# Tuning a minibinder against a lipocalin family protein

The target is a lipocalin family protein from Sphingobacteriaceae.

Target sequence: MASQKPIKMSRLVGLWFSAGLIIWCTAFRADPEFNAVQWSQTWLSRCFDPFSDNIKLKKWELSISNEGFFRLRKYFPNGKQEYFSFYLKRFDDMNYIGTTEAGTILLKTKNQDIIVQTYNDPKGNIDSMTNILPLPVKNIEPEQLDSLQHTLASLKQGYN

Starting binder sequence: DPDEKKLQALIKILELYAKQNGIPEYVVEQLVKILKEAHEDGEDIEEELIRLLKFIEKLKEENQ

Predicted complex (target, then binder):
Amino acid sequence: MASQKPIKMSRLVGLWFSAGLIIWCTAFRADPEFNAVQWSQTWLSRCFDPFSDNIKLKKWELSISNEGFFRLRKYFPNGKQEYFSFYLKRFDDMNYIGTTEAGTILLKTKNQDIIVQTYNDPKGNIDSMTNILPLPVKNIEPEQLDSLQHTLASLKQGYN
Amino acid sequence: DPDEKKLQALIKILELYAKQNGIPEYVVEQLVKILKEAHEDGEDIEEELIRLLKFIEKLKEENQ
């Protein structure tokens, strides 16, 4: 009914619908870094598995700022906190070890660029640097892993 | 704002100490960001600063 003579309206609707379809059908389009940051943060947060570290986490937070500051905060039941931080401009490569049901994403930097800090550790707080950040994840599709790798590489390039 | 003025002073101390000890700029940027986020989280930024200064000493020793 509305498709033809609502031509003034159906053109607007059709144009909007067509534009939406084109964006959807060209599923992998490089959007501005806002979308890439938000997508990476959202996807990693959804897939993160808080049960893979011998101890169930009480809470965790994963964030990526607009400037590309990646931070993972782990909160343990005993009150210990463990933070991992680095700028994505220092990202080097990503590997995955696991199955589609469970595994570990290894985020890597070429140098010791990842700062590890602990808080409220009964054995004393630690400040150190590493070049590999293991992210336990679950329910991973290979296509999404590939998308994450390309997105992080693109973000690195855009920040440099 | 007294809290913001305090934060900026502590950032300056951190930057000067890190640069005096030969810490690469990309590390200094991270340390400053960490201090800023501690402030945003309502943490004791003076304690965090002292902790980061000690970390800089550790990094200097490891780069021998």
């Amino acid at each position: 009914m509305a498709s033809q003579k609502p031509i003034k309206m159906s053109r607007l609707v059709g144009l909007w619908f067509s534009a939406g379809l084109i964006i959807w059908c060209t599923a992998f389009r490089a959007d501005p870094e806002f979308n890439a940051v938000q997508w990476s943060q959202t996807w990693l947060s959804r897939c993160f598995d808080p049960f893979s570290d011998n101890i169930k986490l009480k809470k965790w937070e994963l964030s990526i700022s607009n400037e590309g500051f990646f931070r993972l905060r782990k909160y343990f039941p005993n009150g210990k906190q463990e933070y991992f931080s680095f700028y994505l401009k220092r990202f080097d490569d990503m590997n995955y070890i696991g199955t589609t049901e469970a595994g570990t994403i290894l985020l890597k930097t070429k140098n010791q660029d990842i700062i590890v800090q602990t808080y409220n550790d009964p054995k004393g707080n630690i400040d150190s640097m590493t070049n590999i950040l293991p992210l336990p994840v679950k329910n991973i599709e290979p296509e999404q892993l590939d998308s994450l790798q390309h997105t992080l590489a693109s973000l690195k390039q855009g920040y440099n | 704002d007294p809290d913001e003025k305090k934060l900026q002073a502590l950032i300056k101390i951190l930057e000067l100490y890190a640069k005096q000890n030969g810490i690469p700029e990309y590390v200094v940027e991270q340390l400053v960001k960490i201090l800023k986020e501690a402030h945003e989280d309502g943490e004791d930024i003076e304690e965090e600063l002292i902790r980061l200064l000690k970390f800089i000493e550790k990094l200097k020793e490891e780069n021998q």

Every structure and outcome here is a computed prediction, and none is measured in an assay.

## 1. E to F at position 37

How does E to F at position 37, in the binder's second helix, affect predicted binding? It improves it.

The starting design has no reliable placement on the target. This candidate finds one, with its new ring against the target's F69 and R71. An aromatic ring can lie against both another ring and the flat end of an arginine, which probably explains the fit. The candidate becomes the working design.

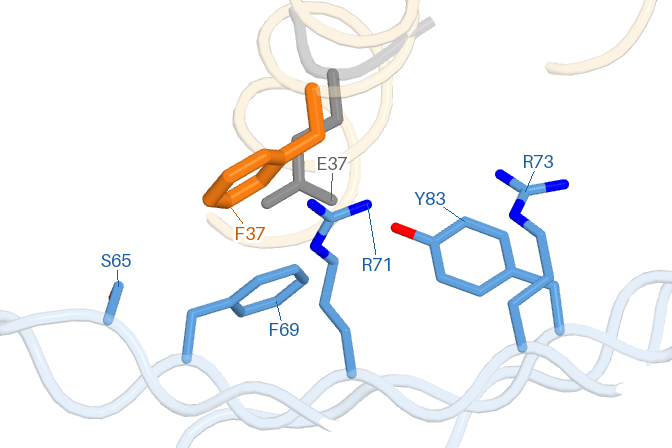
E to F at position 37 near target F69, R71 and Y83, with the old side chain in gray, the new one in orange and target residues in blue. Each close-up shows one of several predicted models, with close polar atoms joined by dashes; the text follows the consensus of the predictions, so the two can differ.

## 2. F to Q at position 37

Is F to Q at position 37 predicted to improve on the working design? No, it is a step backward.

Glutamine replaces the ring that rests on target F69 and R71 with a flexible polar group, and the binder's placement becomes uncertain again. Simply removing the original negative charge seems insufficient, so F37 stays.

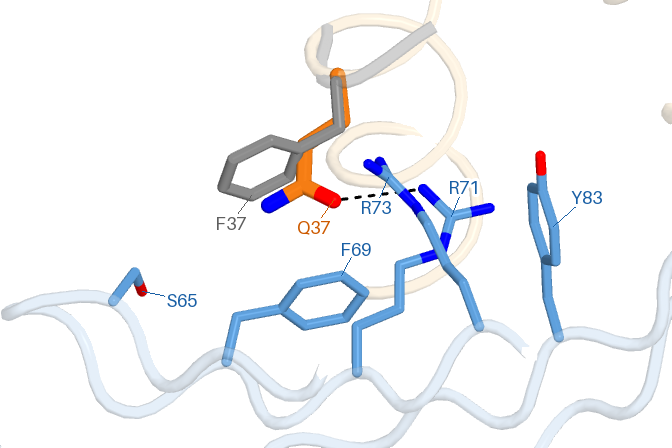
F to Q at position 37, beside target F69, R71 and Y83.

## 3. V to T at position 27

Is V to T at position 27, also in the second helix, expected to weaken binding? No, the prediction gets better.

Threonine is about the size of valine but trades a methyl group for a hydroxyl. Binder V27 sits against target M129, whereas T27 only grazes it, and a salt bridge between binder D41 and target R73 disappears. These contacts don't explain the gain. T27 joins the working design.

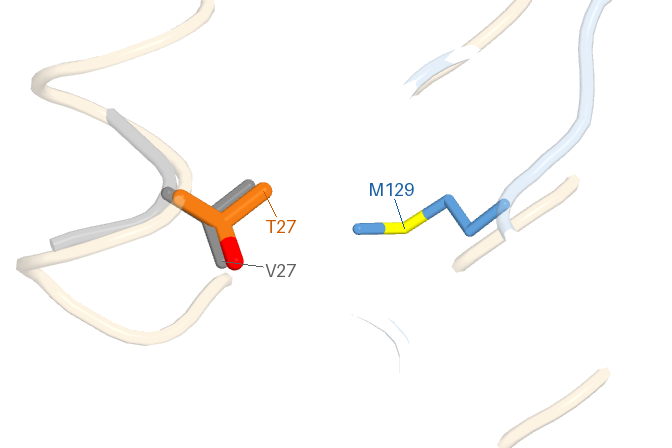
V to T at position 27, next to target M129.

## 4. Mutations at positions 37, 48 and 55

Does predicted binding rise with F to S at position 37 plus, in the third helix, E to Q at position 48 and F to W at position 55? No, it falls.

The small S37 only brushes target F69, R71 and Y83. Binder Q48 keeps a hydrogen bond to target Y119 but loses the one to Q117, while binder W55 meets the same residues as F55. Binder R51 also slips off target Y119, and binder K58 loses its hydrogen bond to the target's D127 backbone. The missing ring at 37 is a plausible cause, but the mutations can't be separated here. None is kept.

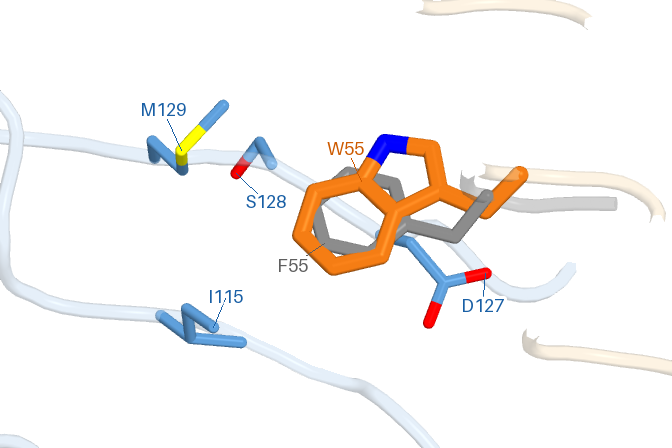
F to W at position 55, among target I115, D127, S128 and M129.

## 5. R to V at position 51

Would R to V at position 51, in the third helix, be expected to bind better or worse than the working design? Far worse.

Binder R51 forms a salt bridge with target D127, lies against Y119 and D127, and hydrogen bonds to the backbone of T118 and I126. A short, nonpolar valine can supply neither that reach nor those polar bonds, which likely explains why the candidate has no dependable pose. R51 stays.

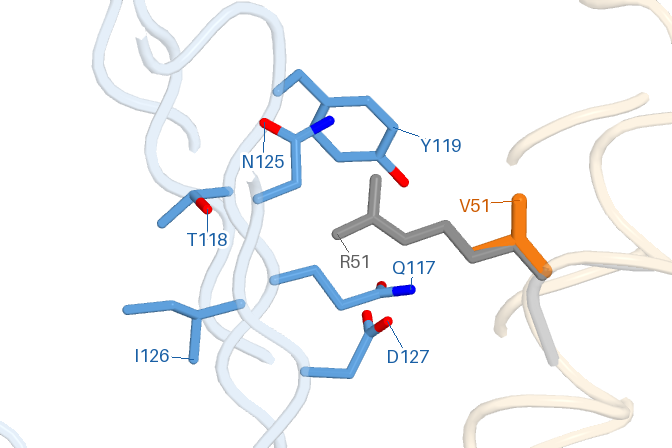
R to V at position 51, overlaid on the working design's pose, with target T118, Y119, I126 and D127.

## 6. Y to E at position 26

What is the predicted impact of Y to E at position 26, early in the second helix? It is negative.

Binder Y26 leans on target R90, so glutamate might seem a natural salt bridge partner. Instead, the model can no longer place the binder with confidence. The ring's broad surface may matter more here than an opposite charge, and the working design keeps it.

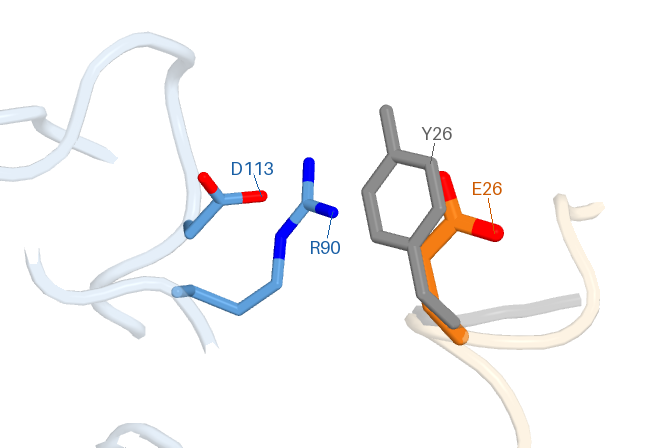
Y to E at position 26, with target R90 and D113.

## 7. F to Y at position 37

Does F to Y at position 37 beat the working design in the prediction? No, they are roughly equal.

Tyrosine lies against target F69 and R71 just as phenylalanine does. The shared six-membered ring appears to do the work, and the hydroxyl brings no evident benefit. F37 stays.

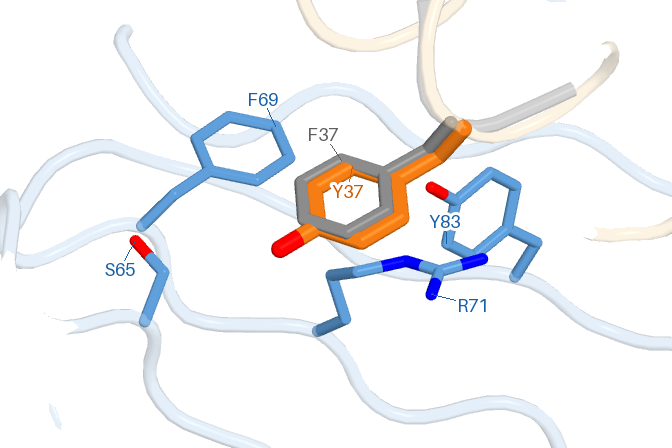
F to Y at position 37, near target F69, R71 and Y83.

## 8. F to L at position 55

Is F to L at position 55 predicted to make binding worse? No, it comes out about the same.

Binder F55 covers target I115, D127, S128 and M129, while the smaller leucine reaches only D127 and S128. A salt bridge from binder K33 to target E67 also goes. The lost contacts seem dispensable in this setting, suggesting that position 55 need not be aromatic. With nothing gained, F55 remains.

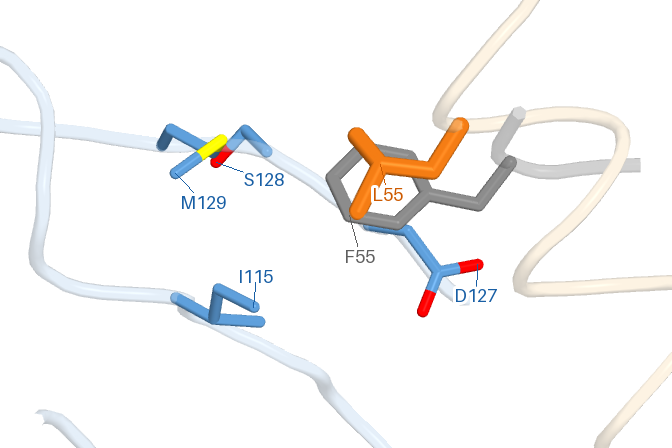
F to L at position 55, with target I115, D127, S128 and M129.

## 9. Mutations at positions 30, 33 and 37

Do Q to N at position 30, K to E at position 33 and F to P at position 37, all in the second helix, strengthen modelled binding? No, together they weaken it.

Binder N30 adds a hydrogen bond to target S85 but no longer reaches Y87 or the D113 backbone. Position 33 switches its salt bridge from target E67 to R71, while binder D41 loses its own bridge to that arginine. Binder P37 leaves target F69 and hardly meets R71, and proline tends to disrupt helices too.

Binder I34 gains contact with target Y83 and Q117, apparently too little to compensate. No single mutation can be blamed, and all are dropped.

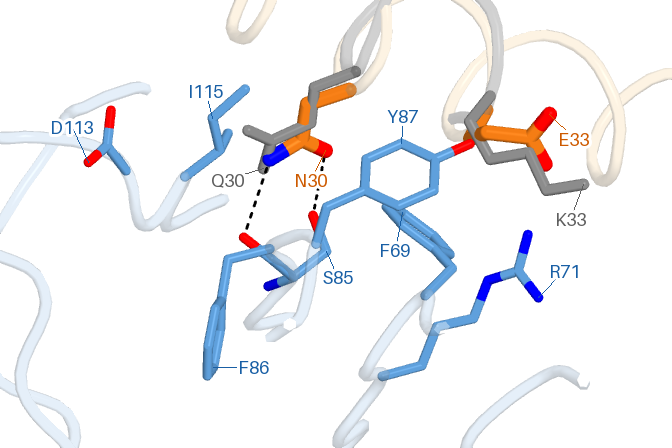
Q to N at position 30 and K to E at position 33, with target F69, R71, S85, Y87 and D113.

## 10. I to E at position 34

Is I to E at position 34, midway along the second helix, better or worse for predicted binding? Worse.

Binder I34 makes a hydrophobic contact with target I115, and with glutamate the binder has no settled position. Pressing a charge against a nonpolar surface strips away its water with little in return, which is the likely cost. I34 is retained.

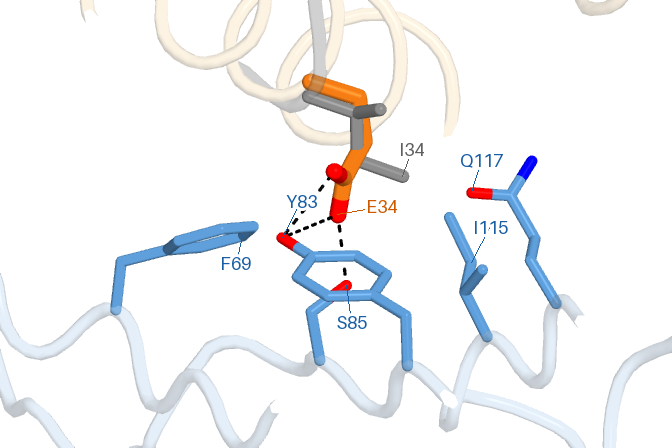
I to E at position 34, near target F69, S85, I115 and Q117.

## 11. Q to V at position 30

What does Q to V at position 30 do to computed binding? It brings a large improvement.

Binder Q30 touches target F69, Y87 and I115 and hydrogen bonds to the backbone of S85 and D113. Valine gives up those bonds and nestles among F69, S85, Y87 and I115. Meanwhile, binder Y26 gains contact with target Y87 and K89 and a hydrogen bond to the Y87 backbone. Binder E29 comes off target Y87, and binder F55 off target M129.

A compact nonpolar side chain probably suits this largely hydrophobic patch and may let Y26 seat more fully. V30 is carried forward.

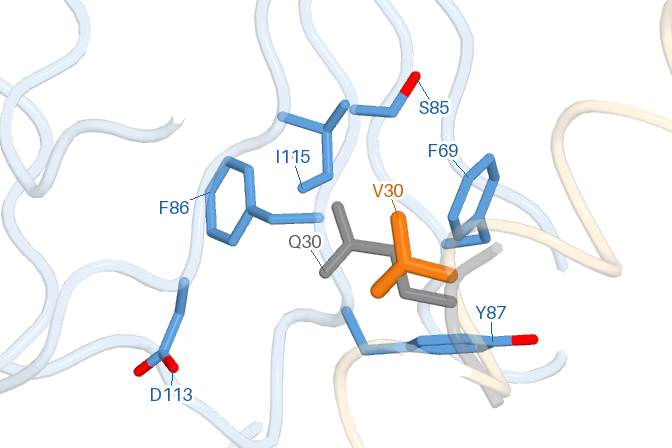
Q to V at position 30, among target F69, S85, Y87, D113 and I115.

## 12. Y to R at position 26

Is Y to R at position 26 a predicted improvement? No, it is a big step backward.

Binder Y26 now lies against target Y87, K89, R90 and D113, with hydrogen bonds to the backbone of Y87 and D113. Arginine exchanges all this for a salt bridge to D113 and puts a positive charge near R90. Lost packing and repulsion probably outweigh that bridge and the contacts gained by binder E29, L31 and F55. Y26 stays.

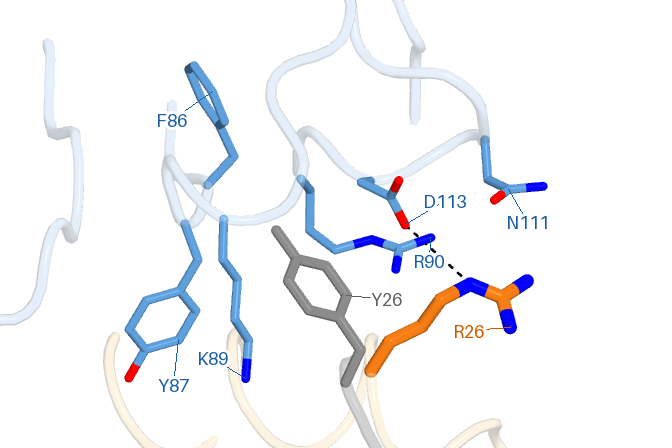
Y to R at position 26, with target Y87, K89, R90 and D113.

## 13. E to Y at position 29

Is E to Y at position 29, in the second helix, expected to bind worse? Yes, much worse.

Binder E29 forms a salt bridge with target K89, whereas tyrosine merely skims Y87. That modest change in contacts doesn't by itself explain so large a drop. The site may dislike a bulky ring or prefer a negative charge nearby. The mutation is discarded.

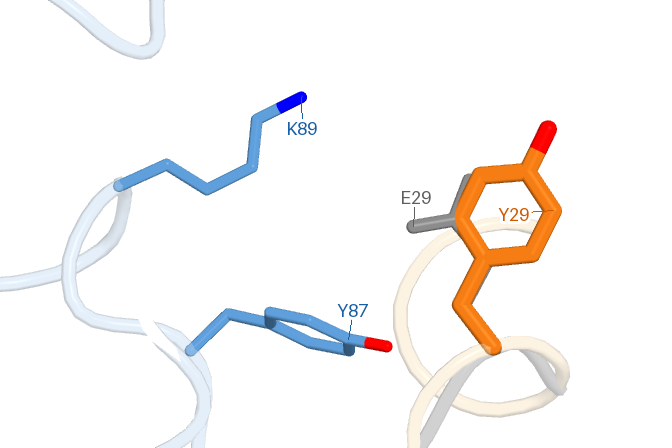
E to Y at position 29, beside target Y87 and K89.

## 14. F to W at position 37

Does F to W at position 37 raise predicted binding? No, it lowers it sharply.

Tryptophan still meets target F69 and R71, but binder V30 loses contact with F69. The larger double ring may disturb the close fit around that target residue, so size seems to matter as well as aromatic character. F37 remains.

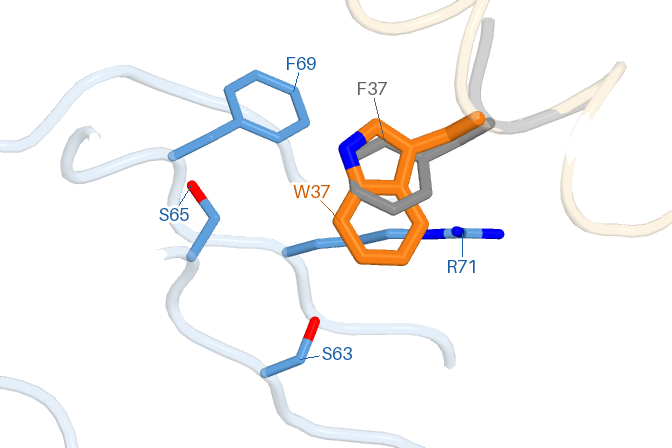
F to W at position 37, with target S63, S65, F69 and R71.

## 15. R to K at position 51

Would R to K at position 51 bind better or worse in the model? Far worse than the working design.

Lysine preserves the salt bridge to target D127, the contact with Y119 and the hydrogen bond to the T118 backbone. It loses the bond to the I126 backbone and the snug fit against D127, although binder F55 regains target M129. Charge alone seems insufficient: arginine's flat tip can donate hydrogen bonds across a wider span. R51 is kept.

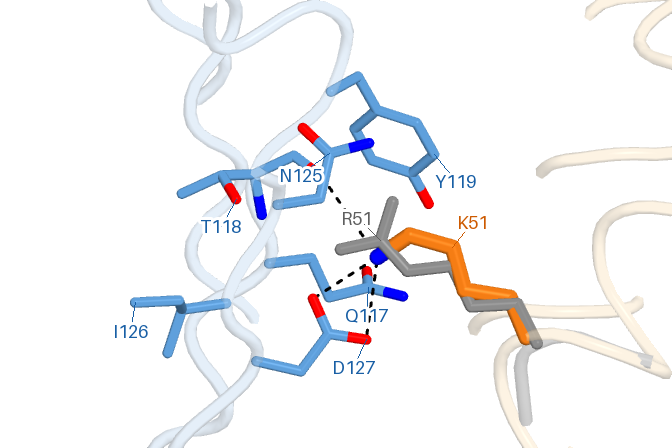
R to K at position 51, near target T118, Y119, I126 and D127.

## 16. Mutations at positions 18, 33 and 61

What is the predicted effect of combining A to G at position 18, K to Q at position 33 and E to R at position 61? It is positive.

Binder Q33 keeps lysine's contacts with target F69 and Y87 and adds a hydrogen bond to Y87, while binder L31 comes to rest on target I115. Positions 18 and 61, in the first and third helices, have no consistent contact with the target before or after. Q33 is therefore the tempting explanation, but no candidate tests it alone. All three mutations enter the working design.

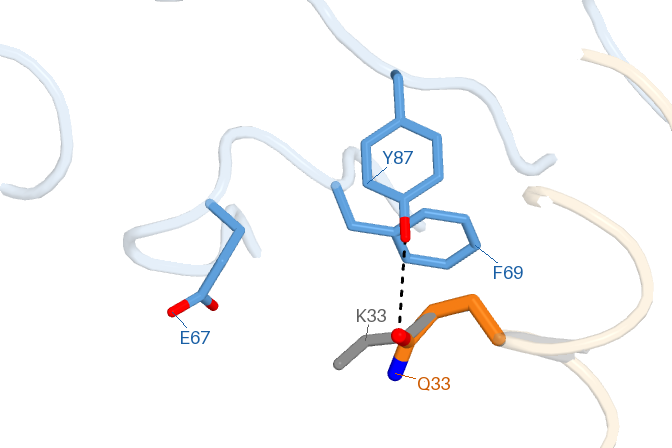
K to Q at position 33, with target E67, F69 and Y87.

## 17. E to D at position 29

Is E to D at position 29 predicted to be a step forward? No, it is about level.

The shorter aspartate loses the salt bridge to target K89 and only brushes Y87. Tyrosine shows the same change in contacts yet fares far worse, so the bridge itself looks optional. Small size or negative charge may be what counts. E29 stays.

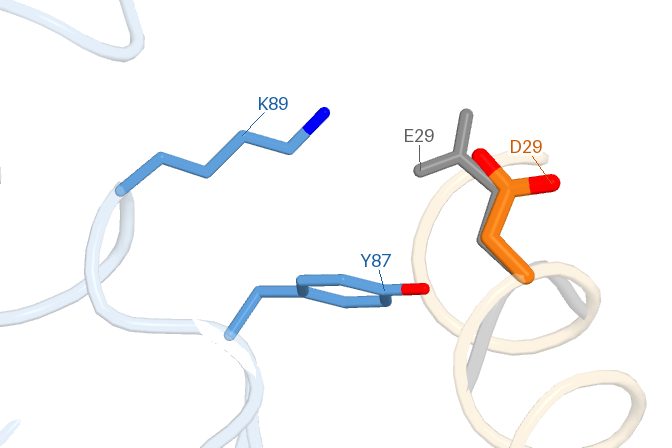
E to D at position 29, next to target Y87 and K89.

## 18. Mutations at positions 30, 43 and 48

Is binding expected to suffer with V to Q at position 30, E to D at position 43 and E to P at position 48? Yes, severely.

Binder Q30 recovers its hydrogen bonds to the backbone of target S85 and D113, but binder Y26 loses its own to target Y87 and D113, along with its packing against D113. This suggests that Q30 and Y26 compete for the same area.

In a binder loop, D43 lacks the salt bridge that E43 makes to target R73. Binder P48 forfeits hydrogen bonds to target Q117 and Y119 and may strain the third helix. Binder T27 does move against target M129. Any of the mutations could contribute to the drop, and none is kept.

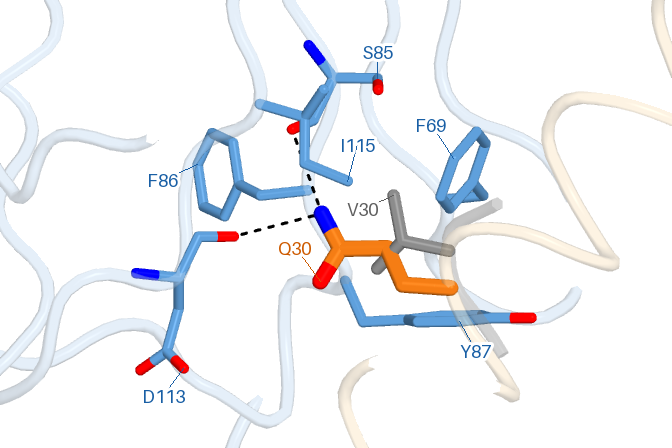
V to Q at position 30, among target F69, S85, Y87, D113 and I115.

## What this target wants from a binder

The best design is candidate 16, predicted to bind far better than the start. It carries A to G at position 18, V to T at 27, Q to V at 30, K to Q at 33, E to F at 37 and E to R at 61.

Final binder sequence: DPDEKKLQALIKILELYGKQNGIPEYTVEVLVQILKFAHEDGEDIEEELIRLLKFIEKLKRENQ

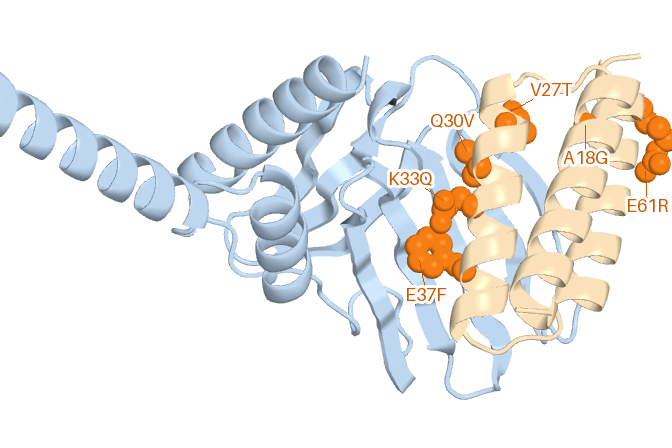
The final complex, with the target in pale blue, the binder in pale orange and side chains that differ from the start as orange spheres.

The predictions favor a largely hydrophobic face on the binder's second helix. That means tyrosine at 26 against target Y87, K89, R90 and D113, a compact valine at 30 among target F69, S85, Y87 and I115, and a nonpolar residue at 34 against target I115. Position 37 does best with phenylalanine or tyrosine over target F69 and R71. Threonine at 27 helps for unclear reasons, and glutamine at 33 is supported only as part of a group.

On the third helix, they favor arginine at 51, which engages both target D127 and the nearby backbone, while 55 accepts phenylalanine or leucine. Acidic residues complete the modelled interface, with binder D41 and E43 pairing with target arginines and binder E48 bonding to target Q117 and Y119, though none is tested alone.

The predictions argue against either charge at 26, glutamate at 34, glutamine at 30, tyrosine at 29, a non-aromatic polar residue or tryptophan at 37, and even lysine in place of arginine at 51. Overall, they favor side chains whose size and shape fit the site over those that merely offer a salt bridge.